Reading a nanobody interface on a C-deglycosylation enzyme, one substitution at a time

Our target today is the beta subunit of a C-deglycosylation enzyme from Hyphomicrobiales, and the sequence we work with may be a single domain of it.

Target sequence: MPAGTAYCIPQGMLGSTIANVDLDDDGIIDHFRFEIRNQFLHPEHPLGWIRGLTVAVDGEDVPTKMMGFVLRGQWIAVEKLPTIADIWWHMREMAEIYVQSRGLGAGRHRIDVDFDVSVNGGVKTGQGAEQKSATAAPA

The binder is a nanobody of 117 residues, numbered, like the target, straight along the chain shown.

Starting binder sequence: EVQLVESGGGLVQTGGSLRLSCTASGSISVFDAMGWYRQVPGTQYELVAGIDSRGKADYEDSVKGRFTISRDNAKNTLYLQMNSLKPEDTGMYYCAGLYKSTFELSWGQGTQVTVSS

Folding the sequences together gives this model.
Amino acid sequence: MPAGTAYCIPQGMLGSTIANVDLDDDGIIDHFRFEIRNQFLHPEHPLGWIRGLTVAVDGEDVPTKMMGFVLRGQWIAVEKLPTIADIWWHMREMAEIYVQSRGLGAGRHRIDVDFDVSVNGGVKTGQGAEQKSATAAPA
Amino acid sequence: EVQLVESGGGLVQTGGSLRLSCTASGSISVFDAMGWYRQVPGTQYELVAGIDSRGKADYEDSVKGRFTISRDNAKNTLYLQMNSLKPEDTGMYYCAGLYKSTFELSWGQGTQVTVSS
Repeated sequence: MPAGTAYCIPQGMLGSTIANVDLDDDGIIDHFRFEIRNQFLHPEHPLGWIRGLTVAVDGEDVPTKMMGFVLRGQWIAVEKLPTIADIWWHMREMAEIYVQSRGLGAGRHRIDVDFDVSVNGGVKTGQGAEQKSATAAPA
Repeated sequence: EVQLVESGGGLVQTGGSLRLSCTASGSISVFDAMGWYRQVPGTQYELVAGIDSRGKADYEDSVKGRFTISRDNAKNTLYLQMNSLKPEDTGMYYCAGLYKSTFELSWGQGTQVTVSS
């Protein structure tokens, strides 16, 4: 591998399962969720290093405002991730992406995730991207 | 710029130990973080262990307690001590460093680790 390769976060971030979820416990599915694991080389880093996080499911983009990033039980709106300097994500630590939705049908779905890395005020210094087939359980 | 060369791989039985070395052609203080990845051909790279400029280290869950990452700045060398090896640890192991100045990744050509059952 040549030296000086751009920092691309290695694949292996995405889990293999999707869960449909009734967050408000009213009997109606209102989200689905999937796991994302930290693959940054650093043992830990602020969440604000992640910029421009996008998700597509079965080729359809998810609006950013419909997504939550959940780390250690703390809900963070995905659109607010770049502002977060005081919550640290540890190497290989699991988080979850929640998507506002009536749920996904049982079976296999394709998840695409893409983001930029920025360590100093919005300047892109690297990137991450992963595409993975994941399975949603019957409701 | 800084070249990274791995060594210390080989064939070992389940339960055995290996010590990988990664020797740099220059000062490793130029890196914001260094680490070890592994890959079985045809699979994705797996981050195994990382260490930052403060000396803080962390590990992939499946190796925690068995592997230890360390560095010797005076020798410009990064180490991975691998104990209690299992067949699933088999793979090509790559040393990597992330430059402070550019946030670009430098990595070596790898060293093969094969763990027999």

The site on the target is built mostly from loops. One is the stretch near the N-terminus, around Y7 and Q11. Another runs through L41, H42 and P43, and leads into the acidic E44. M91 and the basic R92 sit beside them, and V119 and T125 lie further along the chain. So the surface is largely greasy, with a few charged or polar points.

The starting binder meets it with all three CDRs and some framework. In CDR1, D32 hydrogen-bonds to the target's H42. In CDR2, R54 and K56 form salt bridges with the target's E44, while D52 and D58 rest on P43. In CDR3, L98 and F103 both lie against Y7, and the backbone of L105 hydrogen-bonds to the backbone of T5. The framework residue E60 pairs with the target's R92.

Every structure and every outcome here comes from computation; nobody has measured any of this binding. Each step substitutes the current parent, and a variant becomes the new parent only if it is predicted to bind better.

We begin in CDR1 with D32→F. This variant looks like a worse binder than the parent, by a plain margin in the prediction. In the parent, D32 hydrogen-bonds to the target's H42. The new F32 lies against P43 instead, and the hydrogen bond is gone. Elsewhere, the binder's K56 no longer packs against E44, although L105 picks up L41. A likely reason is that a phenylalanine side chain has neither the charge nor the hydrogen-bonding ability of an aspartate. The starting binder stays the parent.

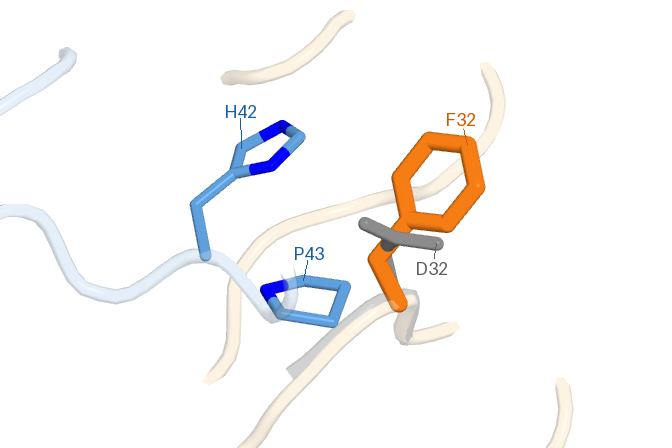
Close-up of D32→F with the target's H42 and P43, the old binder laid onto the new pose; the old side chain is gray, the new one orange and the target's residues blue. These views use one predicted model apiece and draw its polar contacts as dashes; the description keeps to bonds found in a majority of the models.

Next is D58→S, in CDR2. According to the structural model, this substitution increases binding to the target, and the predicted gain is a plain one. The direct contacts hardly change: D58 sits against the target's P43 and M91, and so does S58. Around it, the binder's D32 now also packs on H42, Y45 reaches I9, and F103 trades T125 for V117. Perhaps a small neutral side chain suits these two nonpolar neighbors better than a charged one. The variant with S58 becomes the parent.

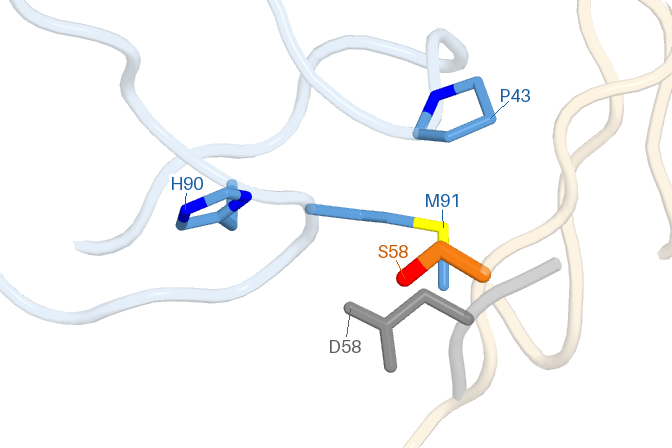
Close-up of D58→S with the target's P43, H90 and M91.

We stay in CDR2 for D52→S. Shown here is the binder carrying that substitution, and it is predicted to underperform the parent by a large margin. That is striking, because S52 still touches the target's P43, just as D52 does. The recorded losses are elsewhere: the binder's Y37 lets go of I9, and the backbone hydrogen bond between L105 and the target's A6 disappears, while F103 gains K124. Losing the negative charge may matter, but the contacts don't show how, and they don't account for the size of the drop. The parent keeps D52.

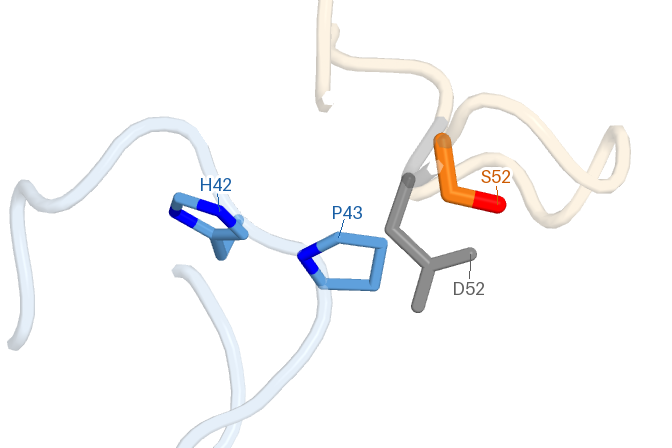
Close-up of D52→S with the target's H42 and P43.

Now to CDR3, and S101→T. The predicted affinity flag for this one reads flat: about the same as the parent. S101 has no lasting contact with the target, and neither does T101. The one recorded loss is at F103, which no longer packs on the target's H42. The simplest inference is that one small polar side chain has replaced another at a place the target hardly notices. The parent is unchanged.

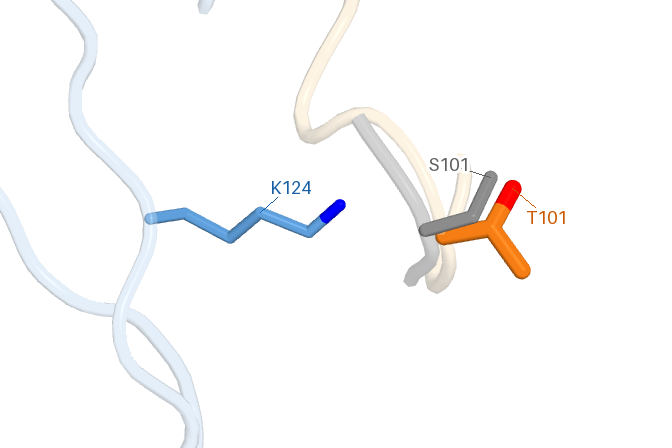
Close-up of S101→T with the target's K124.

Back in CDR2, we try I51→M. It is the M51 variant whose binding is assessed here, and that binding is predicted to be on par with the parent's. I51 only grazes the target's P43, and M51 does the same. L105 does lose its packing on Y7, without any clear cost in the prediction. Both side chains are nonpolar and of similar bulk, which probably explains why the swap passes quietly. I51 stays in the parent.

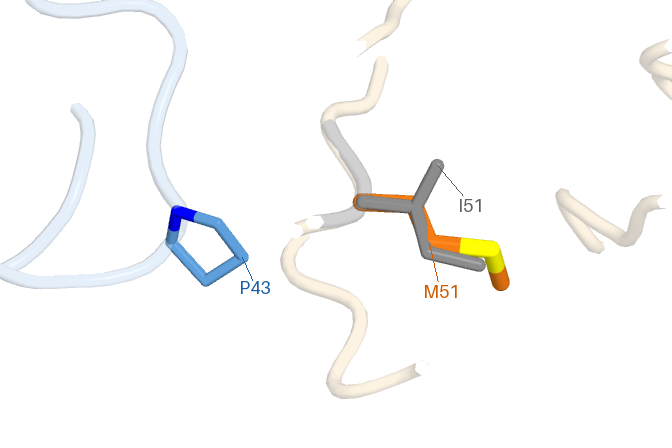
Close-up of I51→M with the target's P43.

The next step is L105→T, in CDR3. This variant looks like a far worse binder than the parent, as predicted. L105 does two things in the parent: its backbone hydrogen-bonds to the backbone of the target's A6, and its side chain packs on Y7 and C8. With T105, both are lost, and only light touches on G4, T5 and A6 remain. The binder's F103 also gives up H42 and W49. Threonine is smaller and more polar than leucine, so it likely offers too little greasy surface here. The parent keeps L105.

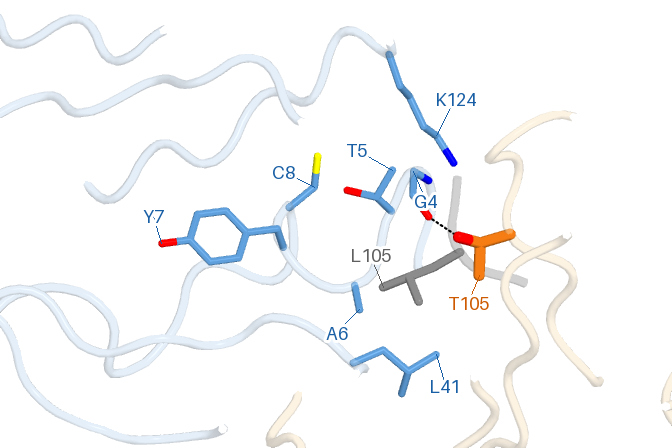
Close-up of L105→T with the target's G4, T5, A6, Y7, C8, L41 and K124.

At the same position we go the other way in size, with L105→F. According to the structural model, this substitution also decreases binding to the target, again by a large margin. F105 has plenty to touch: it packs on the target's A6, Y7 and L41. But the backbone hydrogen bond to A6 is missing, as is the packing on C8, and elsewhere Y45 loses I9 and F103 loses H42. The bulkier aromatic ring may simply not fit where leucine does. L105 remains.

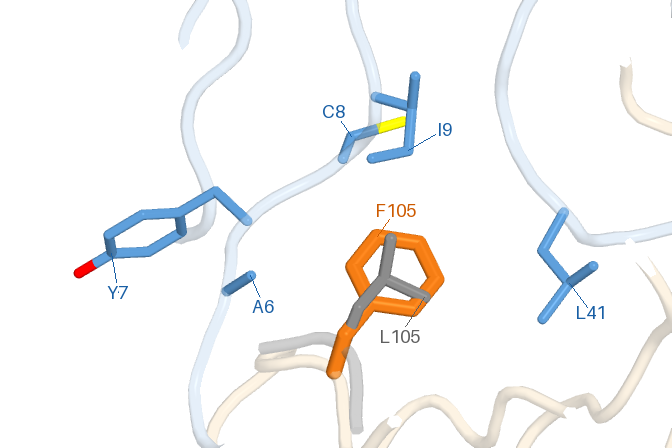
Close-up of L105→F with the target's A6, Y7, C8, I9 and L41.

Now a glycine in CDR1: G35→R. Shown here is the binder carrying R35, which is predicted to underperform the parent by a large margin. G35 makes only slight contact with the target's L41. For R35 the model finds no placement it can trust, so there are no new contacts to interpret. A reasonable guess is that a long, charged side chain is poorly suited to a spot that has held none, next to a greasy leucine. The parent keeps its glycine.

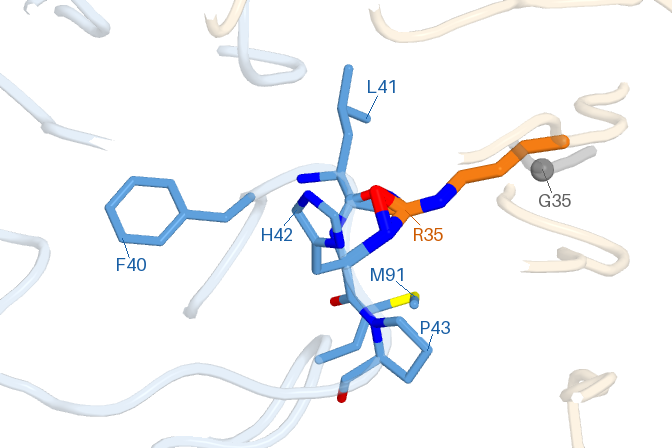
Close-up of G35→R with the target's F40, L41, H42, P43 and M91.

We return to position 58 in CDR2, this time with S58→W. The predicted affinity flag points down, and far down. S58 sits against the target's P43 and M91. With W58, the modelled complex is too uncertain to say what replaces those contacts. Tryptophan is nonpolar enough for such neighbors, so bulk is the likelier problem. S58 stays.

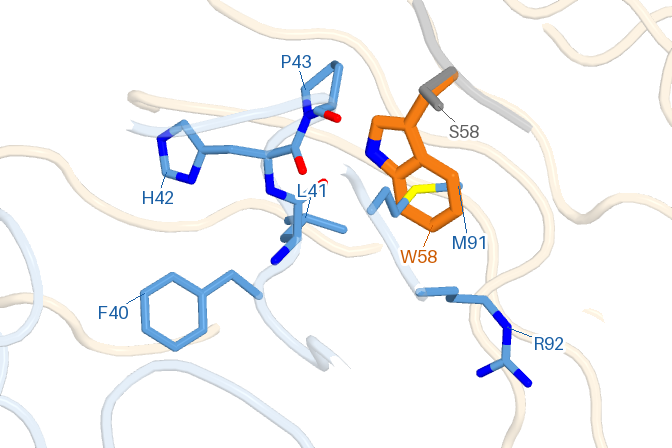
Close-up of S58→W with the target's F40, L41, H42, P43, M91 and R92, the variant laid onto the earlier design's pose.

Back to the CDR1 glycine, with G35→D. It is the D35 variant whose binding is assessed here, and that binding is predicted to be far weaker than the parent's. Again, the glycine's light touch on the target's L41 is all we have to compare with, because the model doesn't settle on a reliable pose. Aspartate is much smaller than arginine and carries the opposite charge, so what the two share is a charged side chain where there was none. That may be what this position can't take. G35 remains.

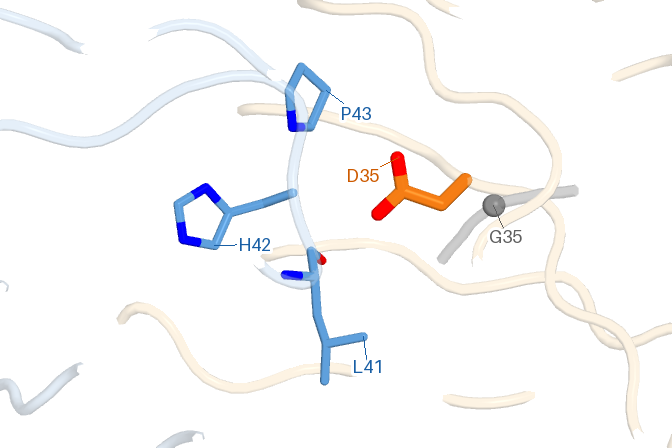
Close-up of G35→D with the target's L41, H42 and P43.

CDR2 has a glycine of its own, and the step there is G50→L. This variant looks like a far worse binder than the parent, according to the prediction. G50 lightly touches the target's L41, P43 and M91. L50 ought to like that greasy company, yet its pose can't be modelled with confidence. The likely trouble is size: glycine leaves room that leucine would fill. The parent stays as it is.

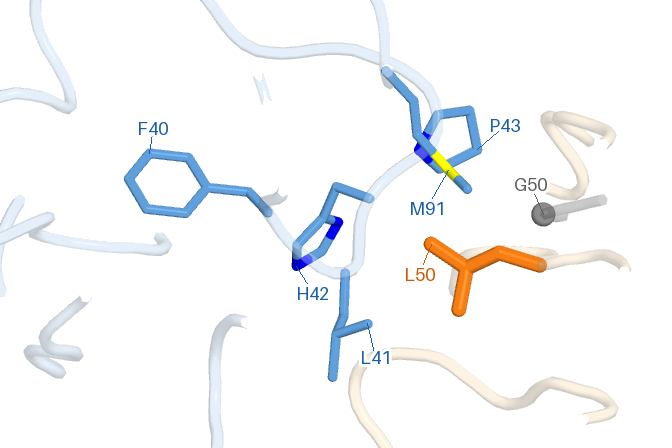
Close-up of G50→L with the target's F40, L41, H42, P43 and M91.

In CDR3, we look at L98→T. According to the structural model, this substitution leaves binding to the target about unaffected. The contacts do move: L98 packs on the target's Y7, whereas T98 packs on H42, and the binder's K56 gains P43. One contact seems to make up for the other, which suggests that this position doesn't strictly need a large greasy side chain. L98 is kept.

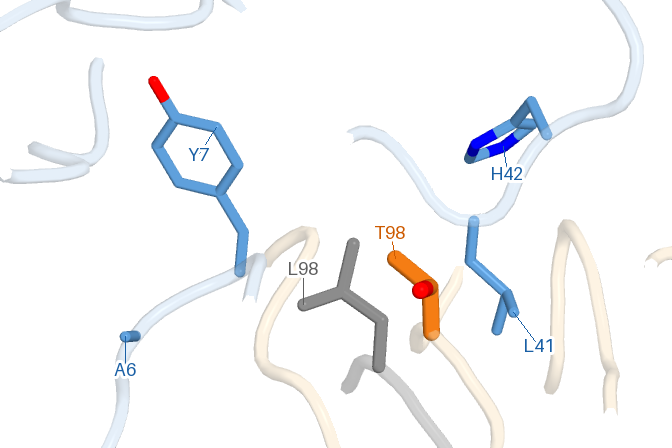
Close-up of L98→T with the target's A6, Y7, L41 and H42.

We come back to position 51 in CDR2, with I51→P. Shown here is the binder carrying P51, and it is predicted to underperform the parent by a large margin. I51 only grazes the target's P43, so little direct contact is at stake, and the P51 pose is too unsure to read. Proline restricts the backbone in a way that methionine doesn't, so a disturbed loop is a plausible cause. I51 stays.

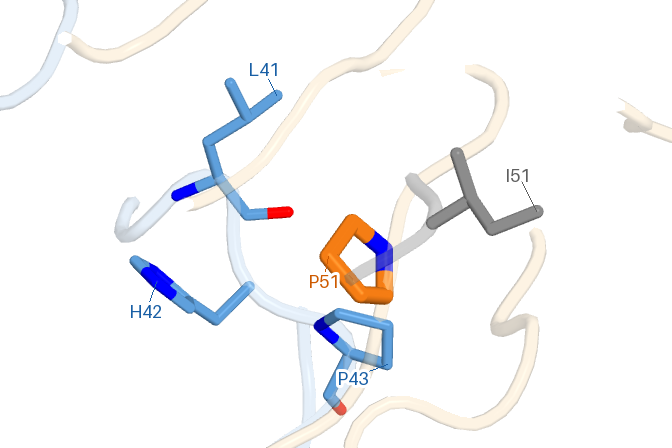
Close-up of I51→P with the target's L41, H42 and P43, the variant laid onto the earlier design's pose.

Next, in CDR3, comes F103→I. The predicted affinity flag reads up, by a plain margin. F103 packs on the target's H42, W49, V117 and V119. I103 keeps V119, gives up the other three, and takes on K124, T125 and G126. Meanwhile the binder's D32 gains a hydrogen bond to N120. The smaller, non-aromatic side chain may settle more easily among these residues. The variant with I103 becomes the parent.

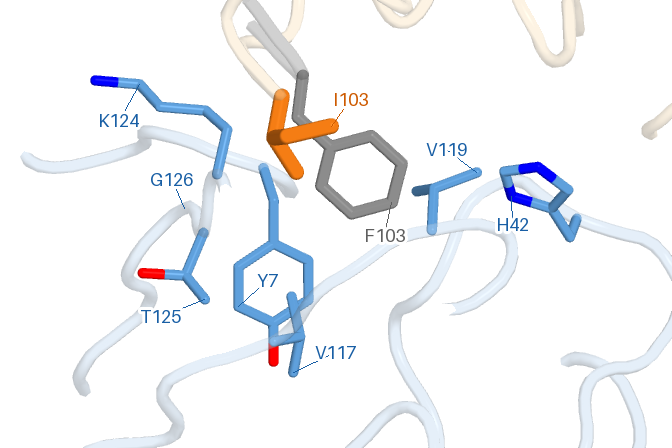
Close-up of F103→I with the target's Y7, H42, V117, V119, K124, T125 and G126.

And we revisit CDR1 with D32→Y. It is the Y32 variant whose binding is assessed here, and that binding is predicted to be far weaker than the parent's. D32 now hydrogen-bonds to both H42 and N120 of the target, and packs on H42 and V119. No trustworthy pose emerges for Y32. Tyrosine can still hydrogen-bond, so that ability alone seems not to be enough; the loss of a compact, negatively charged side chain may be what hurts. D32 stays.

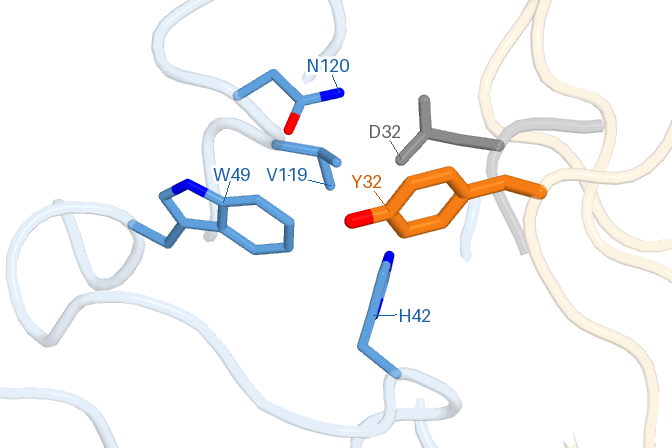
Close-up of D32→Y with the target's H42, W49, V119 and N120.

That leaves the variant with both D58→S and F103→I as the best overall, predicted to bind far better than the starting binder.

Best binder sequence: EVQLVESGGGLVQTGGSLRLSCTASGSISVFDAMGWYRQVPGTQYELVAGIDSRGKASYEDSVKGRFTISRDNAKNTLYLQMNSLKPEDTGMYYCAGLYKSTIELSWGQGTQVTVSS

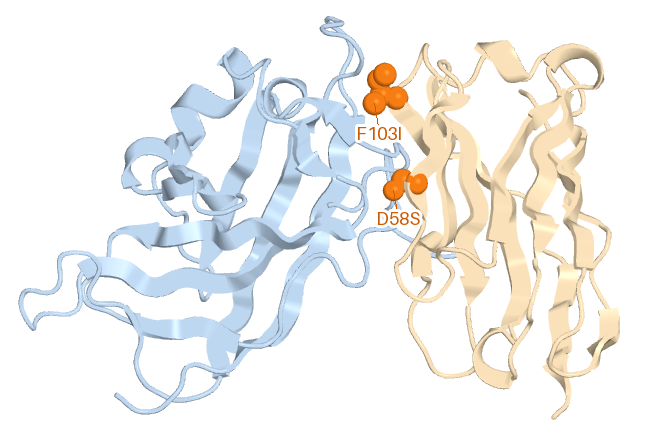
The whole complex, with the target in pale blue, the binder in pale orange, and the side chains that differ from the start, S58 and I103, as orange spheres.

So what does this target want from a binder? The predictions favor a compact acid at position 32, facing the target's H42 and N120; both aromatic replacements do worse. They favor leucine at 105, where the side chain packs on Y7 and C8 and the backbone pairs with A6. Threonine and phenylalanine both lose that pairing. At 103, isoleucine is preferred to phenylalanine, beside V119 and the K124 to G126 stretch.

Against P43 and M91, position 58 favors a small neutral side chain over a charged or very bulky one. Position 52 favors aspartate over serine, though the contacts don't tell us why. It looks wise to leave G35 and G50 alone, and to avoid proline at 51, where methionine is tolerated. Positions 98 and 101 appear more forgiving, at least toward threonine. Finally, R54 and K56 keep their salt bridges with the target's E44 in the best model. Opposite charges make that pairing sensible, but neither residue was varied, so its importance remains an expectation.